# Minibinder variants against a Streptomyces universal stress protein

The target is a universal stress protein from Streptomyces.

Target sequence: MYDDGFGAGRVVAGVSGSPASLAALRSAVDQARRSGRPLVAVVAWEPPEGEKLYSRRPDREWALHWETEARVTLARAFEDAVGGVPSDIEVALRVVRGRPGPVLVELAAAPGDLLVIGGHRGPVHRHARRHAWCPVLTVPLRKVPRAQLRALLAAP

Starting binder sequence: MKKAKLTHTEKLILLNFLDHHLDGYPPPPSGSYDEKKGKKVLRRVLKVADEHDPSDEIVFDFDNYPN

The predicted pose of the binder on its target:
């Protein structure tokens, strides 16, 4: 294990396929590249009815379908965000069955890790704030002065 | 407080536009960057904000996970 408090850990990025998750993935790649840390990109998935209802009538092919969709989501996220999985950093791709908050916190278990998630609010963000053992970077919440945005529109 | 309603594609274009111009990230190689569409979406966001939001700042908070 590289990270037991002697140096940089890993950058762990939550991926959902949303616009915010693509921005988060791009930021996570940048963080991993700049710090020399491996990147772990994670899609957490469940059957859409939730595990409680799923467990009443389990269906292996149904679960496999959603696992496959999660794998597609992860591959597509890399293509859209950075043009494919980067070759200049170490990247681990993880598709994990479970609720996103707990999955992400459990994977980012070392104090040297950095957990990167998109968005600023919601149950995943609240869970990470309460339970993460490492710093959490939320992306792309940004507050931009109106004057700055108007300047962008005015530029040639 | 009303905000502009944006499609998924519009959100992605706007996000990449802002990343490029505010943080210096190069545009992604996929079709999710478009300078003209980015400005068009931003104008719409500012128009709605000018009509409904007294704040000096615009908050861009795209939820990563469903609630």
């Amino acid at each position: 294990m590289y990270d037991d408090g002697f140096g940089a850990g890993r950058v762990v990025a939550g991926v959902s396929g949303s616009p915010a998750s693509l921005a988060a993935l791009r930021s996570a790649v940048d963080q991993a590249r700049r710090s020399g840390r491996p990147l772990v990109a994670v899609v957490a998935w469940e059957p859409p009815e939730g595990e409680k209802l799923y467990s009443r009538r389990p269906d292996r092919e149904w679960a496999l379908h959603w696992e496959t969709e999660a794998r597609v989501t992860l591959a597509r996220a890399f293509e859209d965000a950075v043009g494919g999985v980067p070759s200049d950093i170490e990247v681990a791709l993880r598709v994990v069955r479970g609720r996103p908050g707990p999955v992400l916190v459990e994977l980012a278990a070392a104090p040297g890790d950095l957990l990167v998630i998109g968005g600023h609010r919601g149950p995943v963000h609240r869970h990470a704030r309460r339970h993460a053992w490492c710093p959490v970077l939320t992306v792309p919440l940004r507050k931009v002065p109106r004057a700055q945005l108007r300047a962008l529109l005015a530029a040639p | 407080m009303k905000k502009a309603k944006l499609t998924h594609t519009e959100k992605l274009i706007l996000l990449n536009f802002l990343d490029h111009h505010l943080d210096g990230y190069p545009p992604p190689p996929s079709g999710s960057y478009d300078e003209k569409k980015g400005k068009k979406v931003l104008r719409r966001v500012l128009k709605v904000a000018d009509e409904h939001d007294p704040s000096d700042e615009i908050v861009f908070d795209f939820d990563n996970y469903p609630n």

All structures and effects on binding described here come from computation, not from experiment.

## 1. Leucine 18 to valine, aspartate 56 to phenylalanine

As a result of changing binder leucine 18 to valine and aspartate 56 to phenylalanine, predicted affinity drops. In the starting design, Leu18 grazes target Arg142, Leu149 and Leu152, while Asp56 pairs its backbone with that of target Arg146. The mutant cannot be placed reliably, and neither edit can be blamed alone.

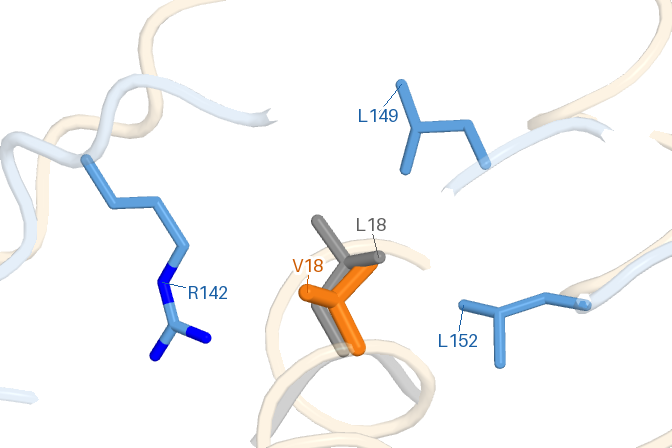
Leucine 18 to valine, overlaid on the earlier pose, with the old side chain gray, the new one orange, and target Arg142, Leu149 and Leu152 blue. Throughout, dashed lines are the polar contacts of just the one model drawn; the discussion ignores those that don't recur across predictions.

## 2. Arginine 43 to leucine, alanine 49 to glycine

Relative to the starting design, changing arginine 43 to leucine and alanine 49 to glycine seems to disfavor the modelled complex. Binder Arg43 originally rests against target Leu153, and the Ala49 backbone hydrogen-bonds to target Arg146. No dependable binding mode emerges afterward. Glycine may loosen the second helix, though the edits are not separated.

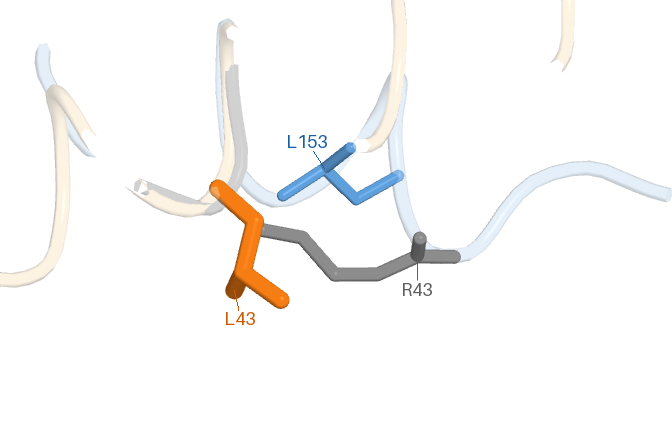
Arginine 43 to leucine, overlaid on the earlier pose beside target Leu153.

## 3. Leucine 18 to tyrosine, leucine 42 to aspartate

Predicted binding after changing leucine 18 to tyrosine and leucine 42 to aspartate is reduced. Binder Leu42 normally sits against target Leu149 and Leu153, and Leu18 borders the same greasy patch. The mutant's placement is uncertain. Burying a charge there is probably costly, and the larger tyrosine could also crowd its surroundings.

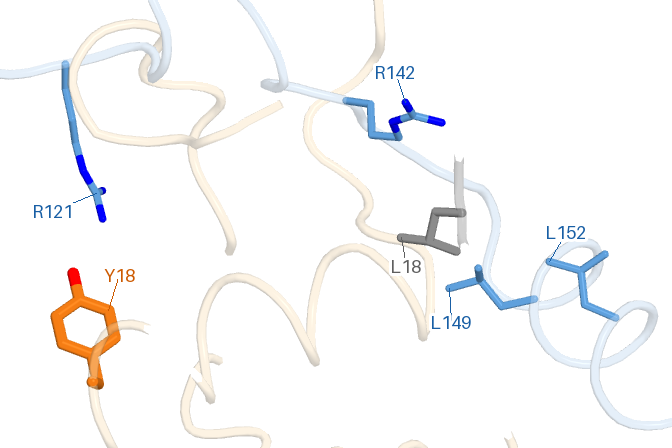
Leucine 18 to tyrosine, overlaid on the earlier pose near target Arg121, Arg142, Leu149 and Leu152.

## 4. Aspartate 19 to tyrosine, proline 28 to asparagine

Changing aspartate 19 to tyrosine and proline 28 to asparagine makes the computed interaction neither stronger nor weaker. The binder gives up Asp19's salt bridges to target Arg26 and Arg142, and Pro28's faint contact with target Arg26 and Asp80. Neither replacement engages the target consistently, which suggests that those bridges add little overall. The starting design stays.

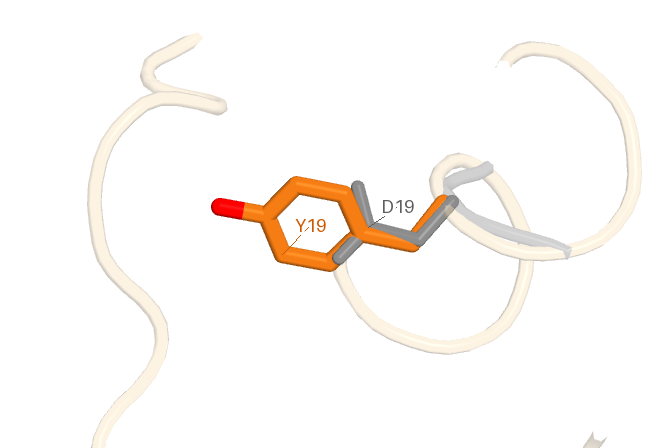
Aspartate 19 to tyrosine, with the old binder overlaid on the new pose and no target residue close enough to draw.

## 5. Leucine 18 to aspartate, leucine 46 to serine

The mutant with leucine 18 to aspartate and leucine 46 to serine shows reduced predicted binding. Binder Leu46 lies against target Leu149 and Arg150 beforehand, and Leu18 just reaches that same target leucine. The new complex is too uncertain to inspect, but either polar replacement could erode the binder's hydrophobic face.

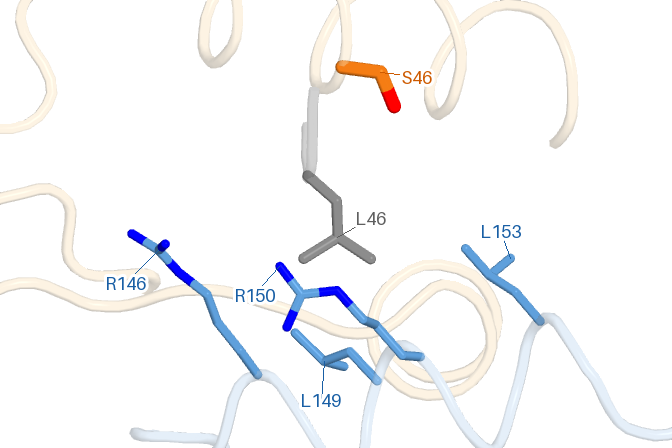
Leucine 46 to serine, overlaid on the earlier pose near target Arg146, Leu149, Arg150 and Leu153.

## 6. Proline 29 to lysine

As a result of changing proline 29 to lysine, predicted affinity rises. Binder Pro29 leans on target Gly83, whereas Lys29 only brushes it. Elsewhere, binder Val59 gains contact with target Lys143, while binder Asn64 and Tyr65 lose some contacts. The lysine's own contact does not explain the gain; removing proline may let the loop relax. This mutant becomes the best design so far.

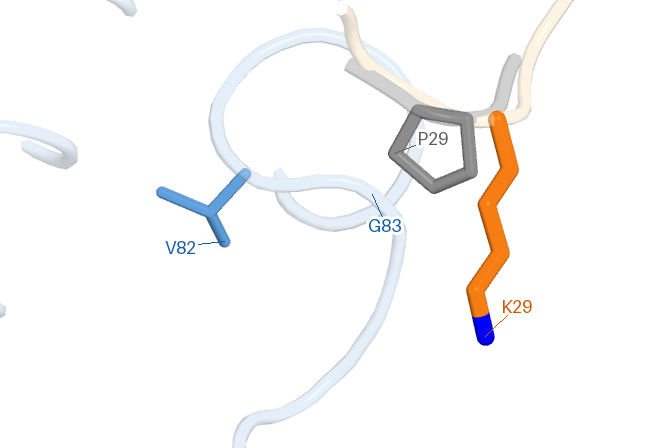
Proline 29 to lysine beside target Val82 and Gly83.

## 7. Leucine 42 to tryptophan

Relative to the best design so far, leucine 42 to tryptophan is predicted to strongly disfavor complex formation. Binder Leu42 fits against target Leu149 and Leu153, but with tryptophan no convincing arrangement appears. The ring is probably too bulky. Together with the aspartate in mutant 3, this suggests that the position needs both nonpolar character and moderate size.

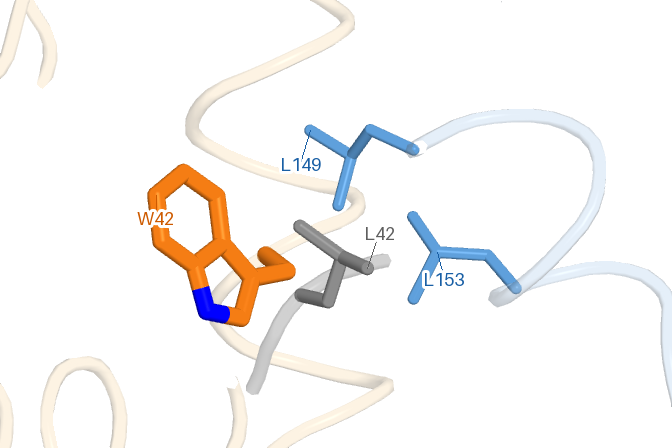
Leucine 42 to tryptophan beside target Leu149 and Leu153.

## 8. Histidine 21 to lysine, aspartate 53 to glutamate

Predicted binding after changing histidine 21 to lysine and aspartate 53 to glutamate is improved. Binder Lys21 lies on target Leu152, as the histidine does. Binder Glu53 keeps the backbone hydrogen bond to target Arg146 but lacks the aspartate's salt bridge. These contacts do not account for the improvement. Both edits are carried forward.

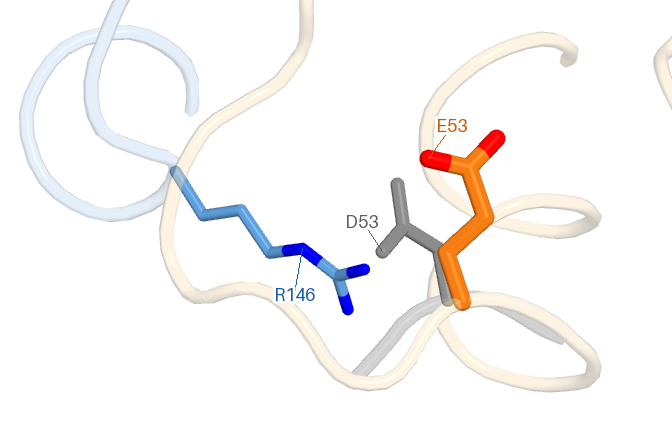
Aspartate 53 to glutamate beside target Arg146.

## 9. Aspartate 56 to leucine

Aspartate 56 to leucine makes the computed interaction much weaker. Binder Asp56 shares a backbone hydrogen bond with target Arg146, and the mutant has no trustworthy placement. Leucine could in principle make the same bond, so aspartate may matter by shaping the loop or complementing nearby positive charge. Either reading also fits the phenylalanine in mutant 1.

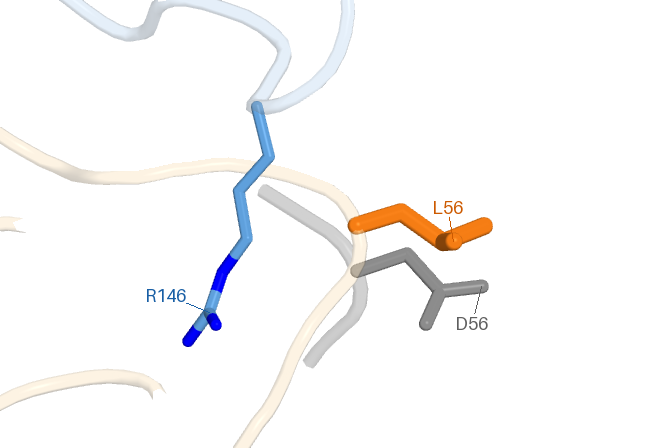
Aspartate 56 to leucine beside target Arg146.

## 10. Tyrosine 25 to phenylalanine, glutamate 53 to aspartate

The mutant with tyrosine 25 to phenylalanine and glutamate 53 to aspartate shows reduced binding in the model. Binder Tyr25 rests on target Arg26, while Phe25, lacking the hydroxyl, holds no lasting contact. Binder Asp53 recovers its salt bridge to target Arg146. Either edit could be responsible, but restoring a salt bridge evidently does not guarantee a gain.

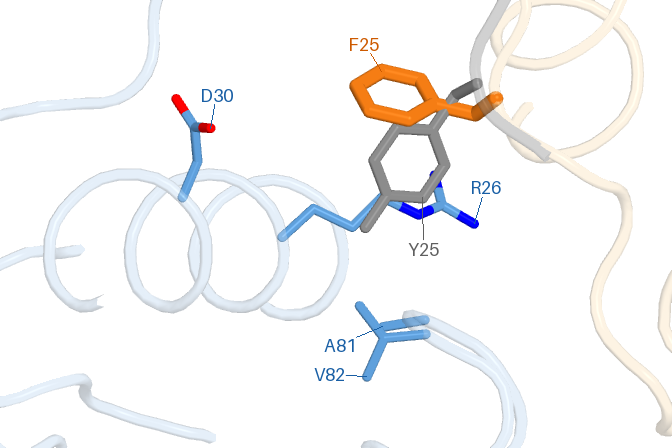
Tyrosine 25 to phenylalanine near target Arg26, Asp30, Ala81 and Val82.

## 11. Leucine 15 to methionine, lysine 21 to alanine

As a result of changing leucine 15 to methionine and lysine 21 to alanine, expected affinity falls. The binder moves, and its position 15 trades target Pro19 for Arg129. Binder Lys11 and Leu12 also leave the target's Pro19 region, although Ala21 still meets target Leu152. Displacement of the first helix plausibly explains the decline, whichever edit causes it.

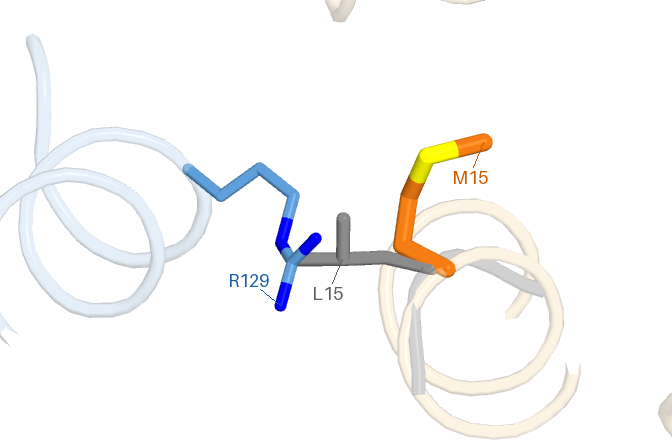
Leucine 15 to methionine near target Arg129, with the old binder overlaid on the new pose.

## 12. Histidine 8 to leucine, proline 54 to tyrosine

Changing histidine 8 to leucine and proline 54 to tyrosine seems to strongly disfavor the modelled complex. Binder His8 skims target Gly17, Ser18 and Pro19, while Leu8 finds no stable partner. Position 54 stays marginally in touch with target Arg146. The binder shifts, bringing its Asp23 and Tyr25 to target Arg121, which apparently fails to offset lost packing on target Pro19 and Leu22.

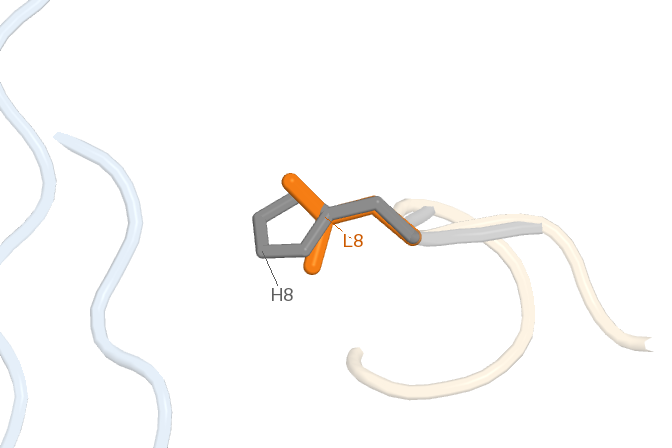
Histidine 8 to leucine, with the old binder overlaid on the new pose and no target residue close enough to draw.

## 13. Serine 32 to aspartate

Predicted binding after changing serine 32 to aspartate is reduced. Binder Ser32 touches and hydrogen-bonds to target Asp80, whereas Asp32 keeps no regular contact, probably because the carboxylates repel. Some packing is gained elsewhere, but binder Lys11 and Leu12 lose their hold on target Pro19.

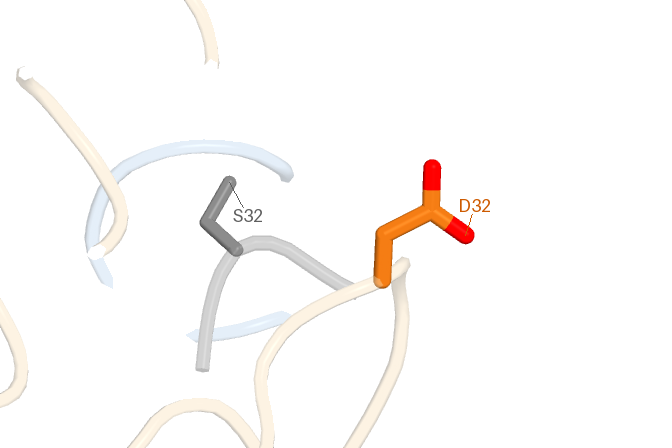
Serine 32 to aspartate, with the old binder overlaid on the new pose and no target residue within drawing range.

## 14. Aspartate 19 to alanine

Aspartate 19 to alanine leaves the computed interaction about as strong as before. Binder Ala19 simply rests against target Arg26, replacing salt bridges to that arginine and target Arg142. As in mutant 4, the bridges appear dispensable, perhaps because they scarcely repay the cost of stripping water from the charges. The edit is not kept here.

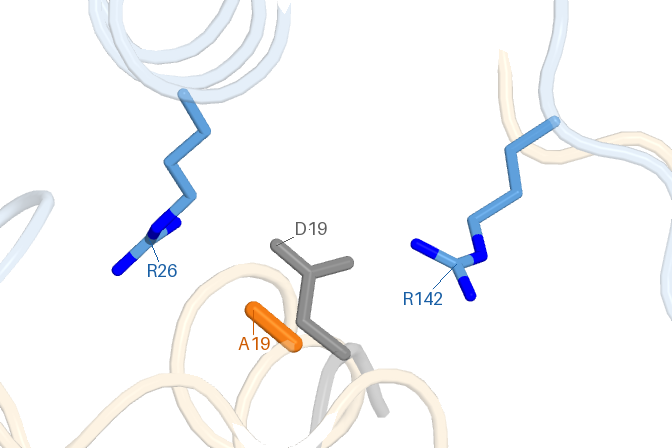
Aspartate 19 to alanine beside target Arg26 and Arg142.

## 15. Isoleucine 58 to tyrosine, valine 59 to histidine

The mutant with isoleucine 58 to tyrosine and valine 59 to histidine shows greatly reduced predicted binding. Binder Ile58 normally pairs its backbone with target Val144 and contacts target Arg146 and Leu149, while Val59 meets target Leu141 and Lys143. No reliable complex remains. Both original residues are beta-branched and suit a strand, so larger rings may disrupt the pairing.

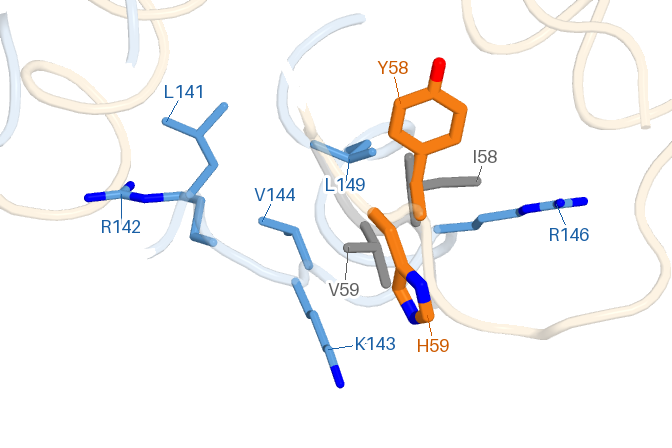
Isoleucine 58 to tyrosine and valine 59 to histidine along target Leu141 through Val144, Arg146 and Leu149.

## 16. Leucine 15 to aspartate, aspartate 19 to alanine

As a result of changing leucine 15 to aspartate and aspartate 19 to alanine, predicted affinity rises sharply. Binder Asp15 retains contact with target Pro19 and forms a salt bridge to target Arg26, which Ala19 also touches. Binder Phe17, Pro26 and Pro28 gain packing on target Leu152, Val82 and Glu79 respectively, though binder Lys11, Leu12 and Asn16 lose contacts.

Since the alanine alone is neutral in mutant 14, Asp15 probably drives the gain, possibly helped by removal of the acid one helical turn away. Both edits join the best design so far.

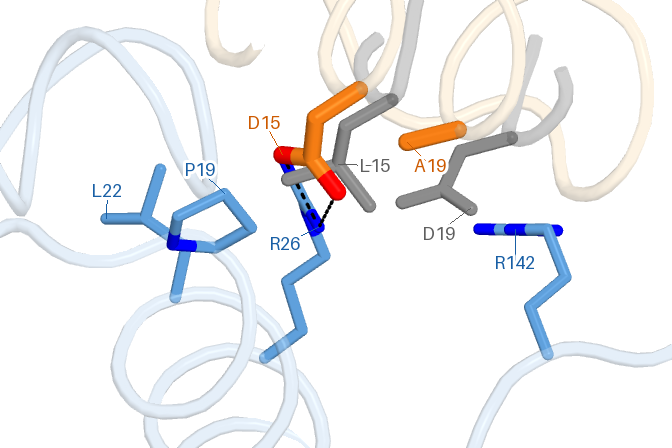
Leucine 15 to aspartate and aspartate 19 to alanine near target Pro19, Leu22, Arg26 and Arg142.

## 17. Asparagine 16 to leucine, alanine 19 to isoleucine

Relative to the best design so far, changing asparagine 16 to leucine and alanine 19 to isoleucine seems to disfavor the modelled complex. Binder Leu16 meets target Asp80 more fully than the asparagine does, and Ile19 stays on target Arg26. Despite gains at binder Ser30 and Ser32, Tyr25 loses target Asp30 and Val82, and Leu12 loses target Pro19. The added bulk may displace these neighbors.

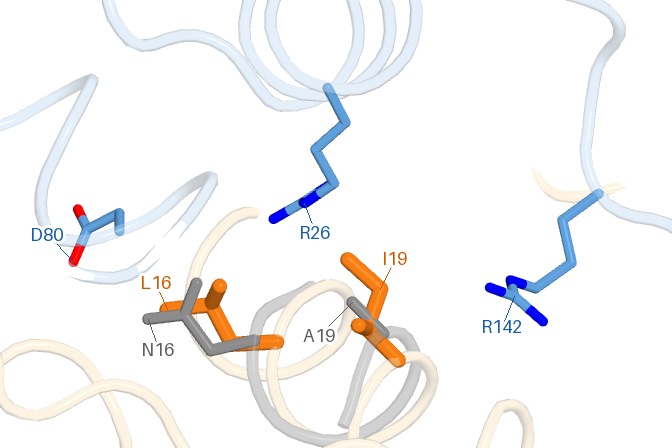
Asparagine 16 to leucine and alanine 19 to isoleucine near target Arg26, Asp80 and Arg142.

## 18. Valine 59 to asparagine

Predicted binding after changing valine 59 to asparagine is greatly reduced. Binder Val59 spans target Leu141 and Lys143, but Asn59 keeps only the lysine. Packing by binder Asp15, Phe17 and Pro26 disappears too. Asparagine is polar and a poor strand former, so a nonpolar, beta-branched residue seems important here, consistent with mutant 15.

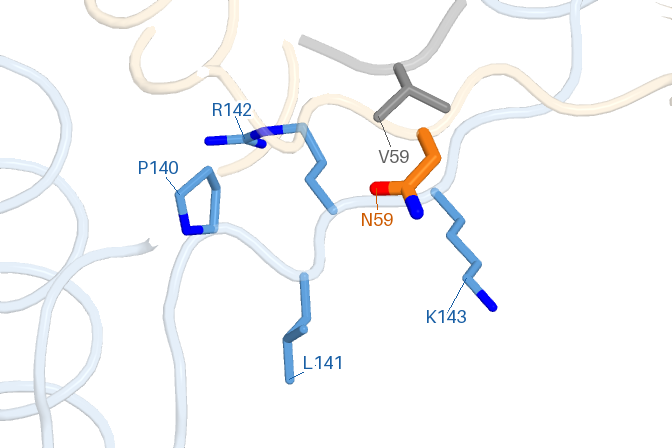
Valine 59 to asparagine beside target Pro140, Leu141, Arg142 and Lys143.

## 19. Aspartate 50 to serine

Aspartate 50 to serine makes the computed interaction neither stronger nor weaker. Binder Asp50 forms salt bridges with target Arg146 and Arg150, while Ser50 only grazes the former. Binder Ser32 gains a hydrogen bond to target Asp80, which may compensate, or the bridges may contribute little. The edit is not kept.

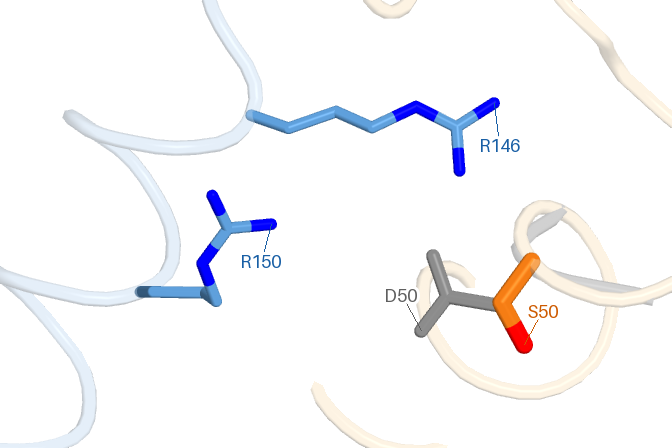
Aspartate 50 to serine beside target Arg146 and Arg150.

## The best design and what the target wants

Mutant 16 is the best overall, with far better predicted binding than the start. It carries leucine 15 to aspartate, aspartate 19 to alanine, histidine 21 to lysine, proline 29 to lysine and aspartate 53 to glutamate.

Final sequence: MKKAKLTHTEKLILDNFLAHKLDGYPPPKSGSYDEKKGKKVLRRVLKVADEHEPSDEIVFDFDNYPN

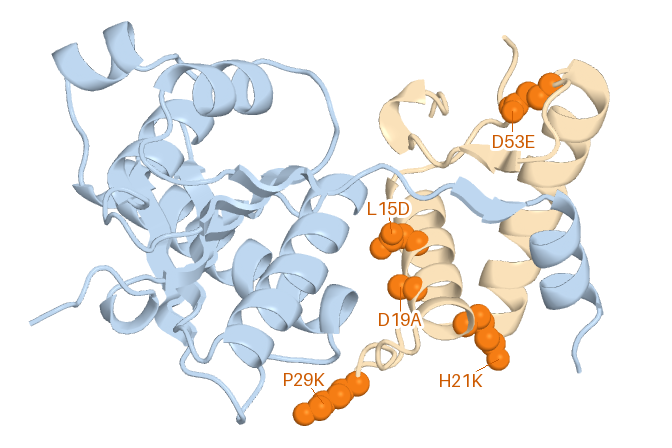
The whole final complex, with the target pale blue, the binder pale orange and side chains that differ from the start as orange spheres.

The predictions favor a binder whose Asp56, Ile58 and Phe60 pair backbones with target Arg146, Val144 and Arg142, with nonpolar, beta-branched side chains at binder positions 58 and 59. Alongside, leucines at binder positions 22, 42 and 46 cover the patch formed by target Leu149, Leu152 and Leu153. Binder Leu18 also seems worth keeping, though it is never edited alone.

Near target Arg26, the predictions favor aspartate at binder position 15 combined with alanine at 19, and a tyrosine at 25 that reaches target Asp30. Lysine is preferred to proline at binder position 29, while Lys21 and Glu53 are supported as a pair. Salt bridges from binder positions 19 and 50 appear optional, so the placement of an acid seems to matter more than its mere presence.

In the binder, the predictions argue against tryptophan and probably charge at position 42, hydrophobic residues at 56, polar or bulky replacements at 58 and 59, an acid at 32 facing target Asp80, and edits that pull the first helix away from target Pro19.